Student: What is the target, and where does the binder sit?

Tutor: It is a Ruminococcus protein containing an RNA polymerase sigma-70 region 4 domain. The binder, a nanobody, lies against a mostly helical surface. All structures and binding effects here are computed and would need experiments to confirm them.

Student: The target sequence is: MTTTDEVKDYLRQAYKLDRRLQREQRKLEQLQSKVRYVSPSFEGMGGHGSDDKMSKAVADIIERTQRVQELTATYTARYGEIEQAIHSLHDDVLEEVLELRYLQYLKWDKIAERMNYTERHITRLHGIALKKMSVNVLECHP

The starting nanobody is: EVQLVESGGGLVQAGGSLRLSCVASGIDISSDLMAWYRQPPGNERDWVATILNGGTGYADSVKGRFTVSRDNAKNTLYLQMNSLEPEDTATYYCWDKKRRIWGQGTLVTVSS

Structure prediction before any mutation:
Amino acid sequence: MTTTDEVKDYLRQAYKLDRRLQREQRKLEQLQSKVRYVSPSFEGMGGHGSDDKMSKAVADIIERTQRVQELTATYTARYGEIEQAIHSLHDDVLEEVLELRYLQYLKWDKIAERMNYTERHITRLHGIALKKMSVNVLECHP
Amino acid sequence: EVQLVESGGGLVQAGGSLRLSCVASGIDISSDLMAWYRQPPGNERDWVATILNGGTGYADSVKGRFTVSRDNAKNTLYLQMNSLEPEDTATYYCWDKKRRIWGQGTLVTVSS
Repeated sequence: MTTTDEVKDYLRQAYKLDRRLQREQRKLEQLQSKVRYVSPSFEGMGGHGSDDKMSKAVADIIERTQRVQELTATYTARYGEIEQAIHSLHDDVLEEVLELRYLQYLKWDKIAERMNYTERHITRLHGIALKKMSVNVLECHP
Repeated sequence: EVQLVESGGGLVQAGGSLRLSCVASGIDISSDLMAWYRQPPGNERDWVATILNGGTGYADSVKGRFTVSRDNAKNTLYLQMNSLEPEDTATYYCWDKKRRIWGQGTLVTVSS
């Protein structure tokens, strides 16, 4: 028996992975920016220690790039799985509520505005969608 | 109007190659995270490949056979598919993460 809480946790995975991906991309950009500044300053100097810092910076960039690539694969695969699961509802209105909430991360008031419903009606539709998703998730359970 | 349009699908023999294109209009995709997915007949949609600034990623089933790339001047995403196998038969879709939009798909059929 799959509860609506388990369905919410499943649907939230795209958001969690997207946030992690964005954070790792920002860290990579920050490291790349530091190399650019160090490289121009380093051109006019032959200081020891600066070579060690440059080598570590390059190593950190390589490691972070690998993390971003791995996280991109995980996020992209999970996004497709969740999108397909939402579309298995075969109900355009319920699908749109879930897509806007869990794949576009809209707040309830923005979903209501987008769909021309009251917020109360959107949360009612959301509950219906979660219930139907819990049936579909059980069918996918081996 | 904003859209992604895939093309280049068709019938090909096993061992063959195809290059898929995804042309974007109404938006600039040159810095976006873009992906290819595929949906085999009667099956769930599977991730295939992703391209972003700083690199590419591939599903294990296509590594070494498929290459994702883009041409910013043409605002186009590509998927080069080599050594095709019957299990690669699917409708292929491109996807833009920033705007959460899909193309209409292009069918690839690989015969034995």

Numbering runs sequentially along each chain, with no antibody scheme. How does the binder edit Arg100 to Phe, in CDR3, fare?

Tutor: It is predicted to improve binding and becomes the working design. Arg100 forms a salt bridge with the target's Asp18 and hydrogen bonds to Tyr105 and the Leu103 backbone. Phe gives those up, keeps the contact with Tyr79 and rests against Leu103 and Gln104, suggesting that this patch suits a nonpolar ring. Elsewhere, the binder's Thr50 and Leu52 gain packing, while its Trp102 loses contact.

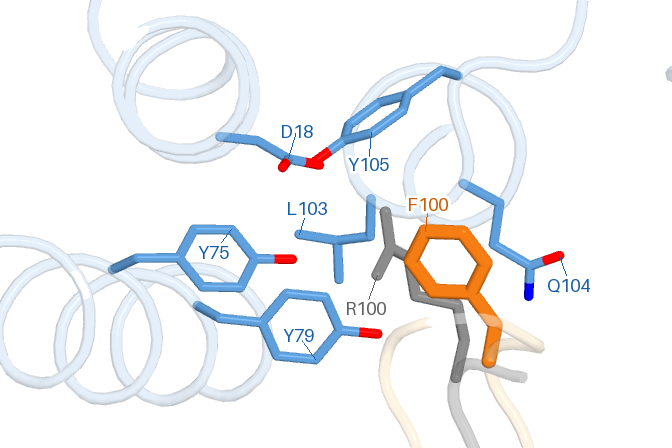
Arg100 to Phe near target Asp18, Tyr79, Leu103 and Gln104, with the old side chain gray, the new one orange and target residues blue. The close-ups each come from a single predicted structure, whose polar contacts are dashed; the text goes by what most predictions agree on, which may be fewer bonds.

Student: What about Ile29 to Phe, in CDR1?

Tutor: It is predicted to be tolerated, ranking about the same, so Ile stays. Neither side chain makes lasting contact with the target.

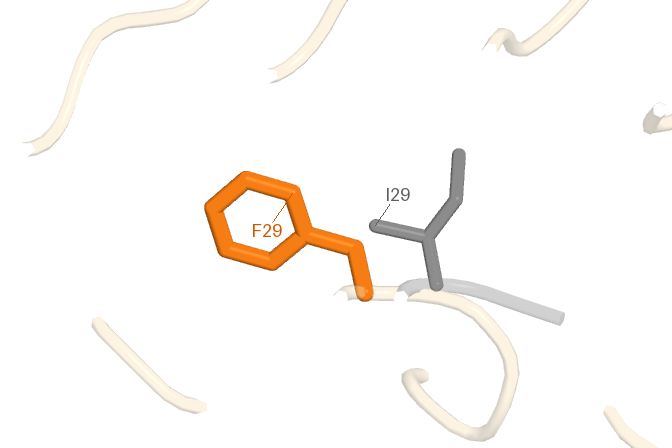
Ile29 to Phe, with no target residue near enough to draw.

Student: And Lys97 to Met, in CDR3?

Tutor: That is a large predicted loss. Lys97 pairs with the target's Asp18 and lies against Tyr75, whereas with Met the binder cannot be placed reliably. Met has a similar shape but no charge, so the salt bridge probably matters.

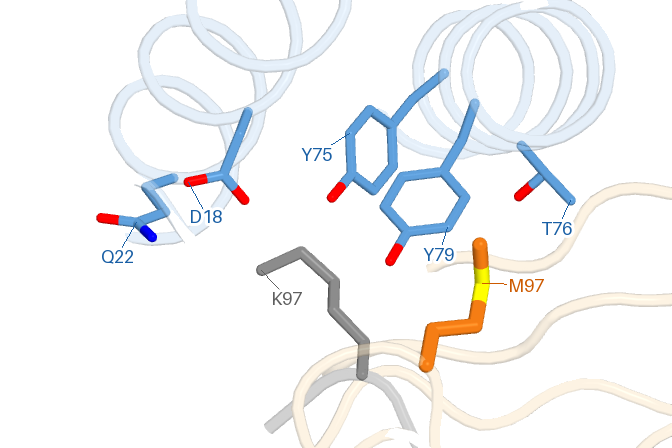
Lys97 to Met near target Asp18, Tyr75 and Tyr79.

Student: What if Lys97 to Arg comes with Phe100 to Arg?

Tutor: This candidate ranks far worse. No dependable binding arrangement emerges, so there is nothing to compare with the old contacts at the target's Asp18, Tyr75 and Tyr79. Undoing the earlier gain at position 100 may contribute, but the pair cannot separate the two effects.

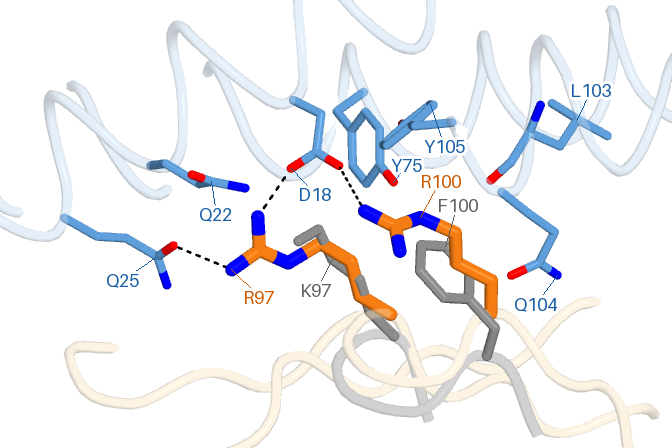
Lys97 to Arg and Phe100 to Arg near target Asp18, Tyr75 and Gln104.

Student: How about Gly57 to Gln, in CDR2?

Tutor: It is predicted to be advantageous and joins Phe100 in the working design. Gly only grazes the target's Ala73, while Gln lies against both Gln69 and Ala73, plausibly filling space along the helix. The binder's Trp102 also regains contact with Glu83, though its Leu52 eases away from Thr72.

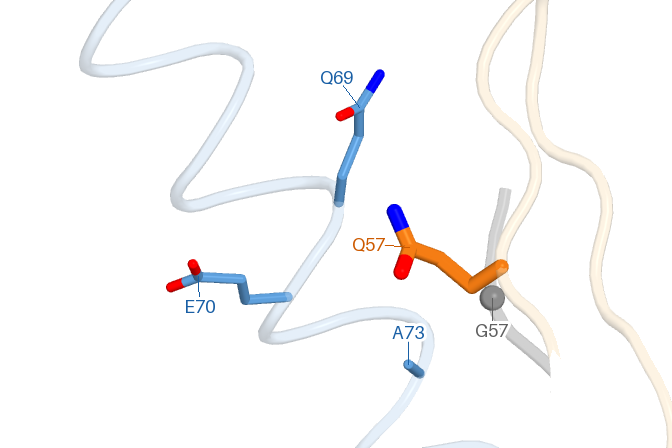
Gly57 to Gln near target Gln69, Glu70 and Ala73.

Student: What comes of Leu33 to Ser, in CDR1, with Phe100 to Tyr?

Tutor: The pair is predicted to impair binding severely. Leu33 had covered the target's Thr72, and Phe100 its Tyr79 and Gln104. Now the binder sits differently: Ser hydrogen bonds to Gln104, while Tyr meets Asp18, Leu21 and Tyr75 and bonds to the Asp18 backbone. Added polarity may unsettle the original packing, but neither edit can be singled out.

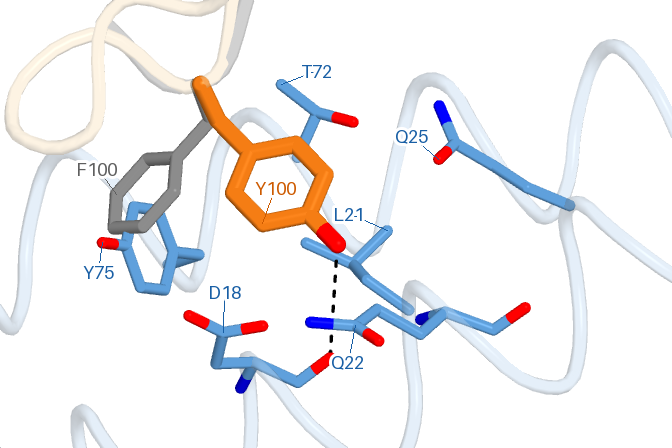
Phe100 to Tyr in an overlay with target Asp18, Leu21 and Tyr75.

Student: And Trp95 to Val, in CDR3?

Tutor: It is far inferior by the score. Trp95 spans the target's Tyr75 and Tyr79, and with Val the binder's placement becomes uncertain. A small branched side chain presumably cannot replace the broad indole ring.

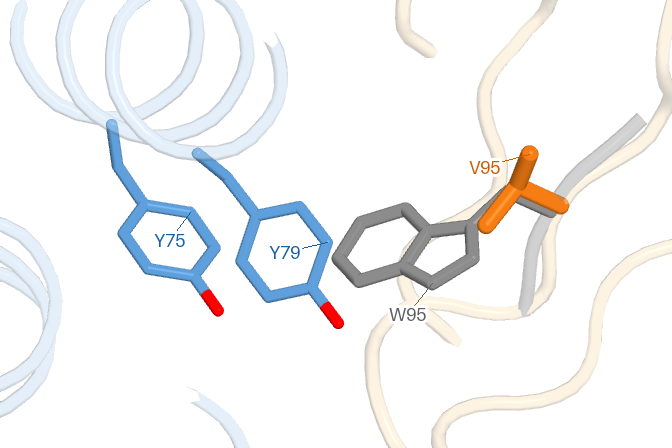
Trp95 to Val in an overlay with target Tyr75 and Tyr79.

Student: What does Leu52 to Lys do in CDR2?

Tutor: It ranks far worse. Leu52 only brushes the target's Gln25, Val68 and Thr72, yet Lys leaves no convincing complex. Such light contacts do not explain so large a loss, though a charge may be unwelcome on this partly nonpolar surface.

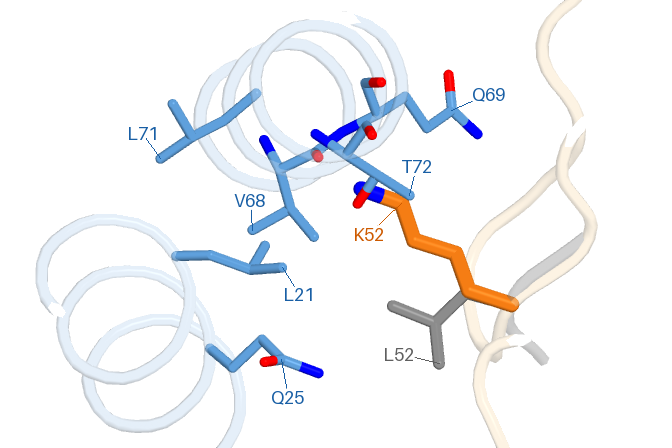
Leu52 to Lys in an overlay with target Gln25, Val68 and Thr72.

Student: What about Leu33 to Ile with Thr56 to Gly, in CDR2?

Tutor: Together they give a predicted gain, and both enter the working design. Ile touches the target's Thr72 as Leu did, and position 56 has no persistent contact before or after. The contacts do not reveal why the pair helps or which edit is responsible.

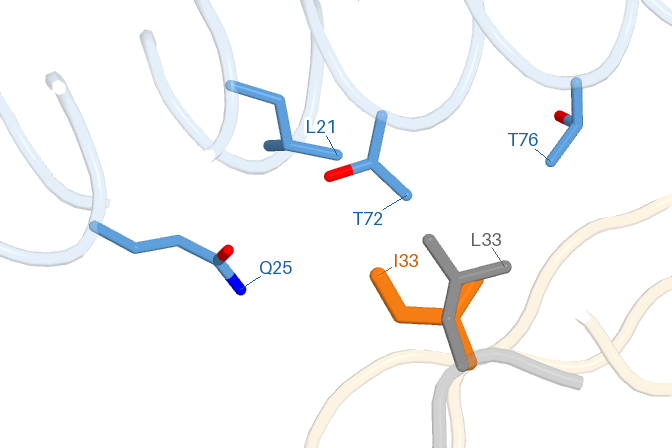
Leu33 to Ile near target Leu21, Thr72 and Thr76.

Student: And then Ile33 to Met?

Tutor: It ranks about level, so Ile remains. Met keeps the target's Thr72 and also reaches Leu21, Tyr75 and Thr76. The binder's Gln57 picks up Thr72, while its Ala35 loses Thr76. Touching more residues need not help, perhaps because holding a flexible side chain still has a cost.

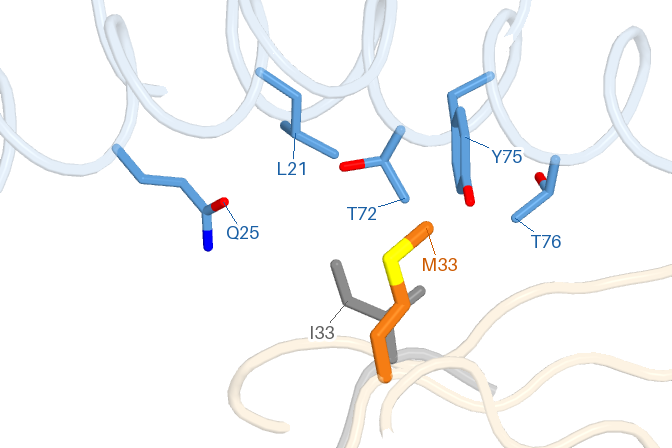
Ile33 to Met near target Leu21, Thr72, Tyr75 and Thr76.

Student: How does Lys97 to Met fare on this working design?

Tutor: It is again predicted to be very damaging. Without the lysine that engages the target's Asp18 and Tyr75, the binder finds no trustworthy placement. The edits adopted since do not compensate.

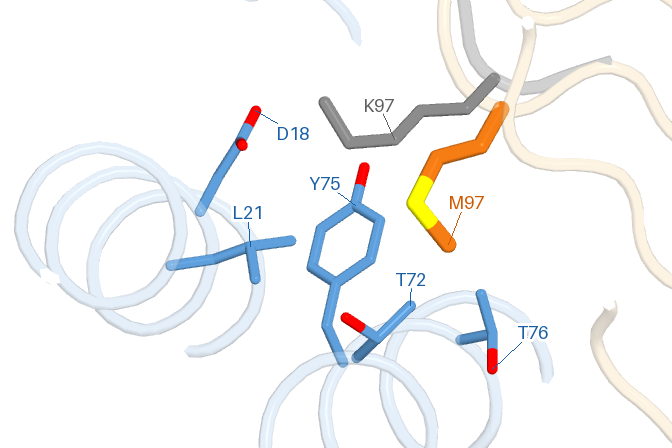
Lys97 to Met in an overlay with target Asp18, Leu21 and Tyr75.

Student: What about Leu52 to Ile plus Trp95 to Met?

Tutor: This candidate ranks far worse. The binder shifts, and position 52 trades its faint contacts for the target's Gln104. Met95 holds nothing steadily, where Trp covered Tyr75, Thr76 and Tyr79. The Val result makes losing Trp a likely cause, though Ile52 may contribute.

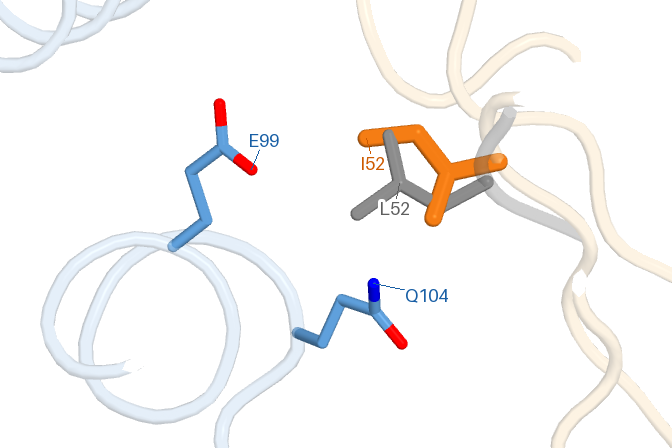
Leu52 to Ile in an overlay with target Glu99 and Gln104.

Student: And Lys97 to Arg by itself?

Tutor: It is predicted to be tolerated, with no clear gain, so Lys stays. Arg preserves the salt bridge to the target's Asp18 and the packing against Tyr75, and adds a hydrogen bond to that tyrosine. Either positive side chain seems to serve. This casts suspicion on Arg100 in the earlier pair, although the working design has since changed.

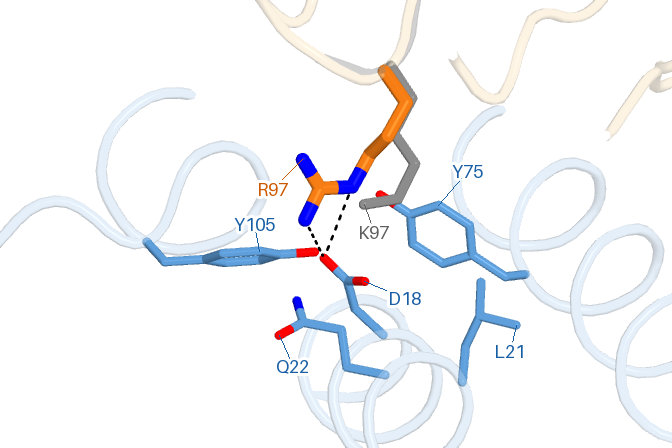
Lys97 to Arg near target Asp18 and Tyr75.

Student: What about Lys97 to Leu?

Tutor: A large predicted loss follows, and no reliable complex forms in the model. Leu could in principle lie against the target's Tyr75 but cannot pair with Asp18. Alongside Met and Arg, it points to charge as the requirement.

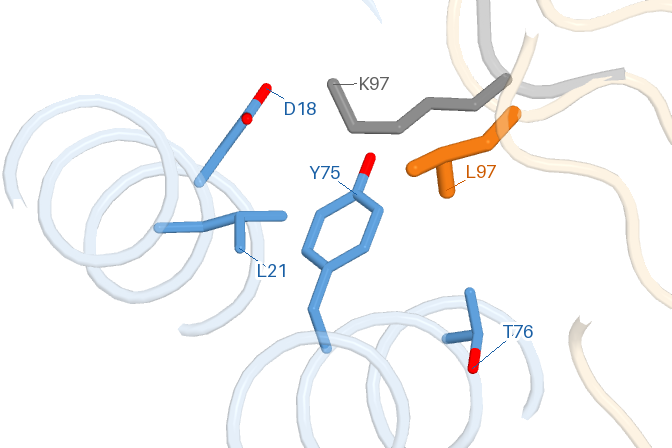
Lys97 to Leu in an overlay with target Asp18 and Tyr75.

Student: How does Gln57 to Lys compare?

Tutor: It ranks worse, so Gln is kept. Lys meets the same target residues, Gln69 and Ala73, and the binder's Leu52 gains contact with Val68. The contacts leave the loss unexplained, though a neutral amide may suit this spot better than a charge.

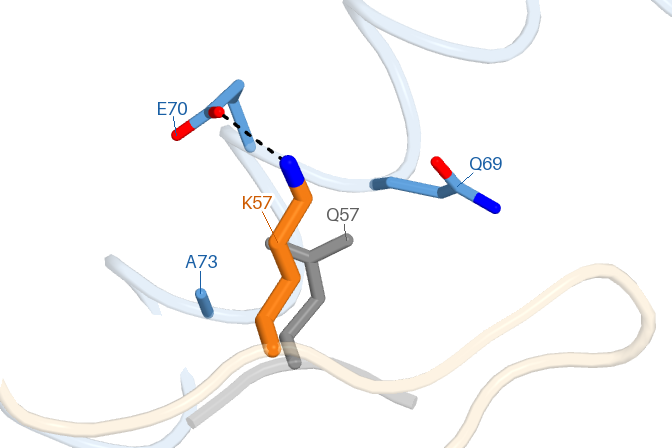
Gln57 to Lys near target Gln69, Glu70 and Ala73.

Student: And Trp95 to Leu?

Tutor: It is predicted to impair binding greatly. The binder settles in another arrangement, where Leu has no stable contact to replace those with the target's Tyr75, Thr76 and Tyr79. Hydrophobicity alone appears insufficient without the large ring.

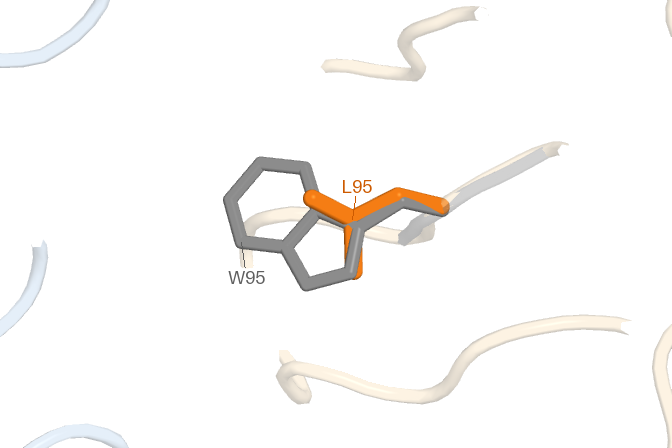
Trp95 to Leu in an overlay, with no target residue near enough to draw.

Student: What happens with Gln57 to Lys and Phe100 to Arg together?

Tutor: The candidate is far inferior by the score. Lys57 still touches the target's Gln69 and Ala73. Arg100 keeps Phe's partners, Tyr79 and Gln104, and adds a salt bridge to Asp18, contact with Tyr105 and hydrogen bonds to Gln104 and the Leu103 backbone. Since Lys57 alone costs less, Arg seems to deepen the loss. Its polar contacts may not repay the cost of stripping water from a charge.

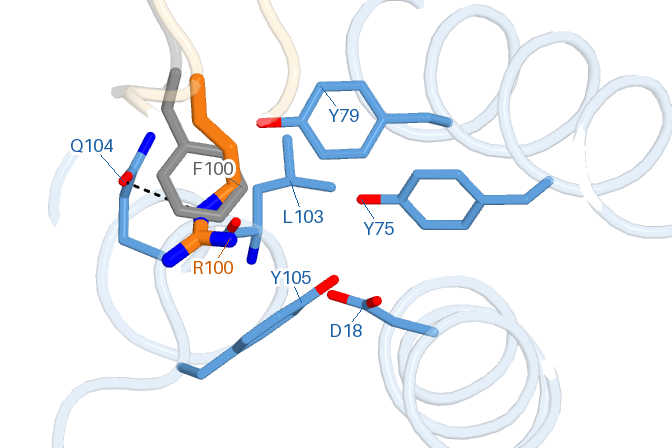
Phe100 to Arg near target Asp18, Tyr79, Leu103, Gln104 and Tyr105.

Student: Which design ranks best overall?

Tutor: The one carrying Leu33 to Ile, Thr56 to Gly, Gly57 to Gln and Arg100 to Phe. It ranks far better than the start, and its interface is predicted with confidence.

Its sequence is: EVQLVESGGGLVQAGGSLRLSCVASGIDISSDIMAWYRQPPGNERDWVATILNGGGQYADSVKGRFTVSRDNAKNTLYLQMNSLEPEDTATYYCWDKKRFIWGQGTLVTVSS

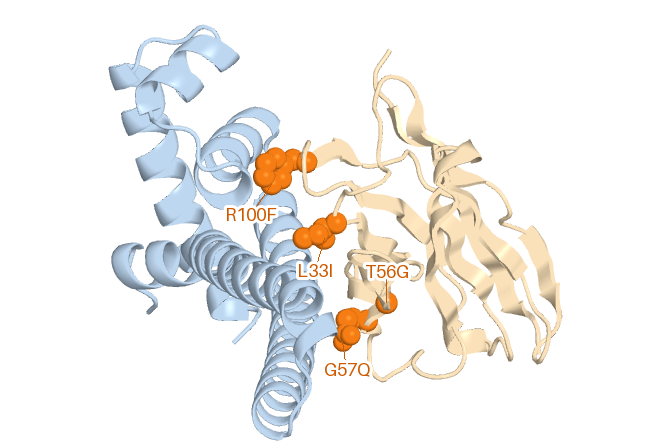
The whole final complex, with the target pale blue, the binder pale orange and side chains that differ from the start as orange spheres.

Student: So what does this target want from a binder?

Tutor: The predictions favor a CDR3 with Trp95 across the target's Tyr75, Thr76 and Tyr79, a positive Lys or Arg at 97 for Asp18, and Phe100 against Tyr79 and Gln104. They also favor Gln57 beside the target's Gln69 and Ala73, and a nonpolar Ile or Met at 33 over Thr72, accompanied here by Gly56.

The framework supplies further modelled contacts, untested by edits. The binder's Tyr37, Trp47 and CDR2 residue Thr50 hydrogen bond to the target's Thr76, while its Glu44, Arg45 and Trp102 cover the target's Glu83 and Gln84.

The predictions argue against shrinking Trp95, removing the charge at 97, placing Lys at 52 or 57, or combining Ser33 with Tyr100. They also disfavor Arg at 100, however attractive its extra polar contacts look.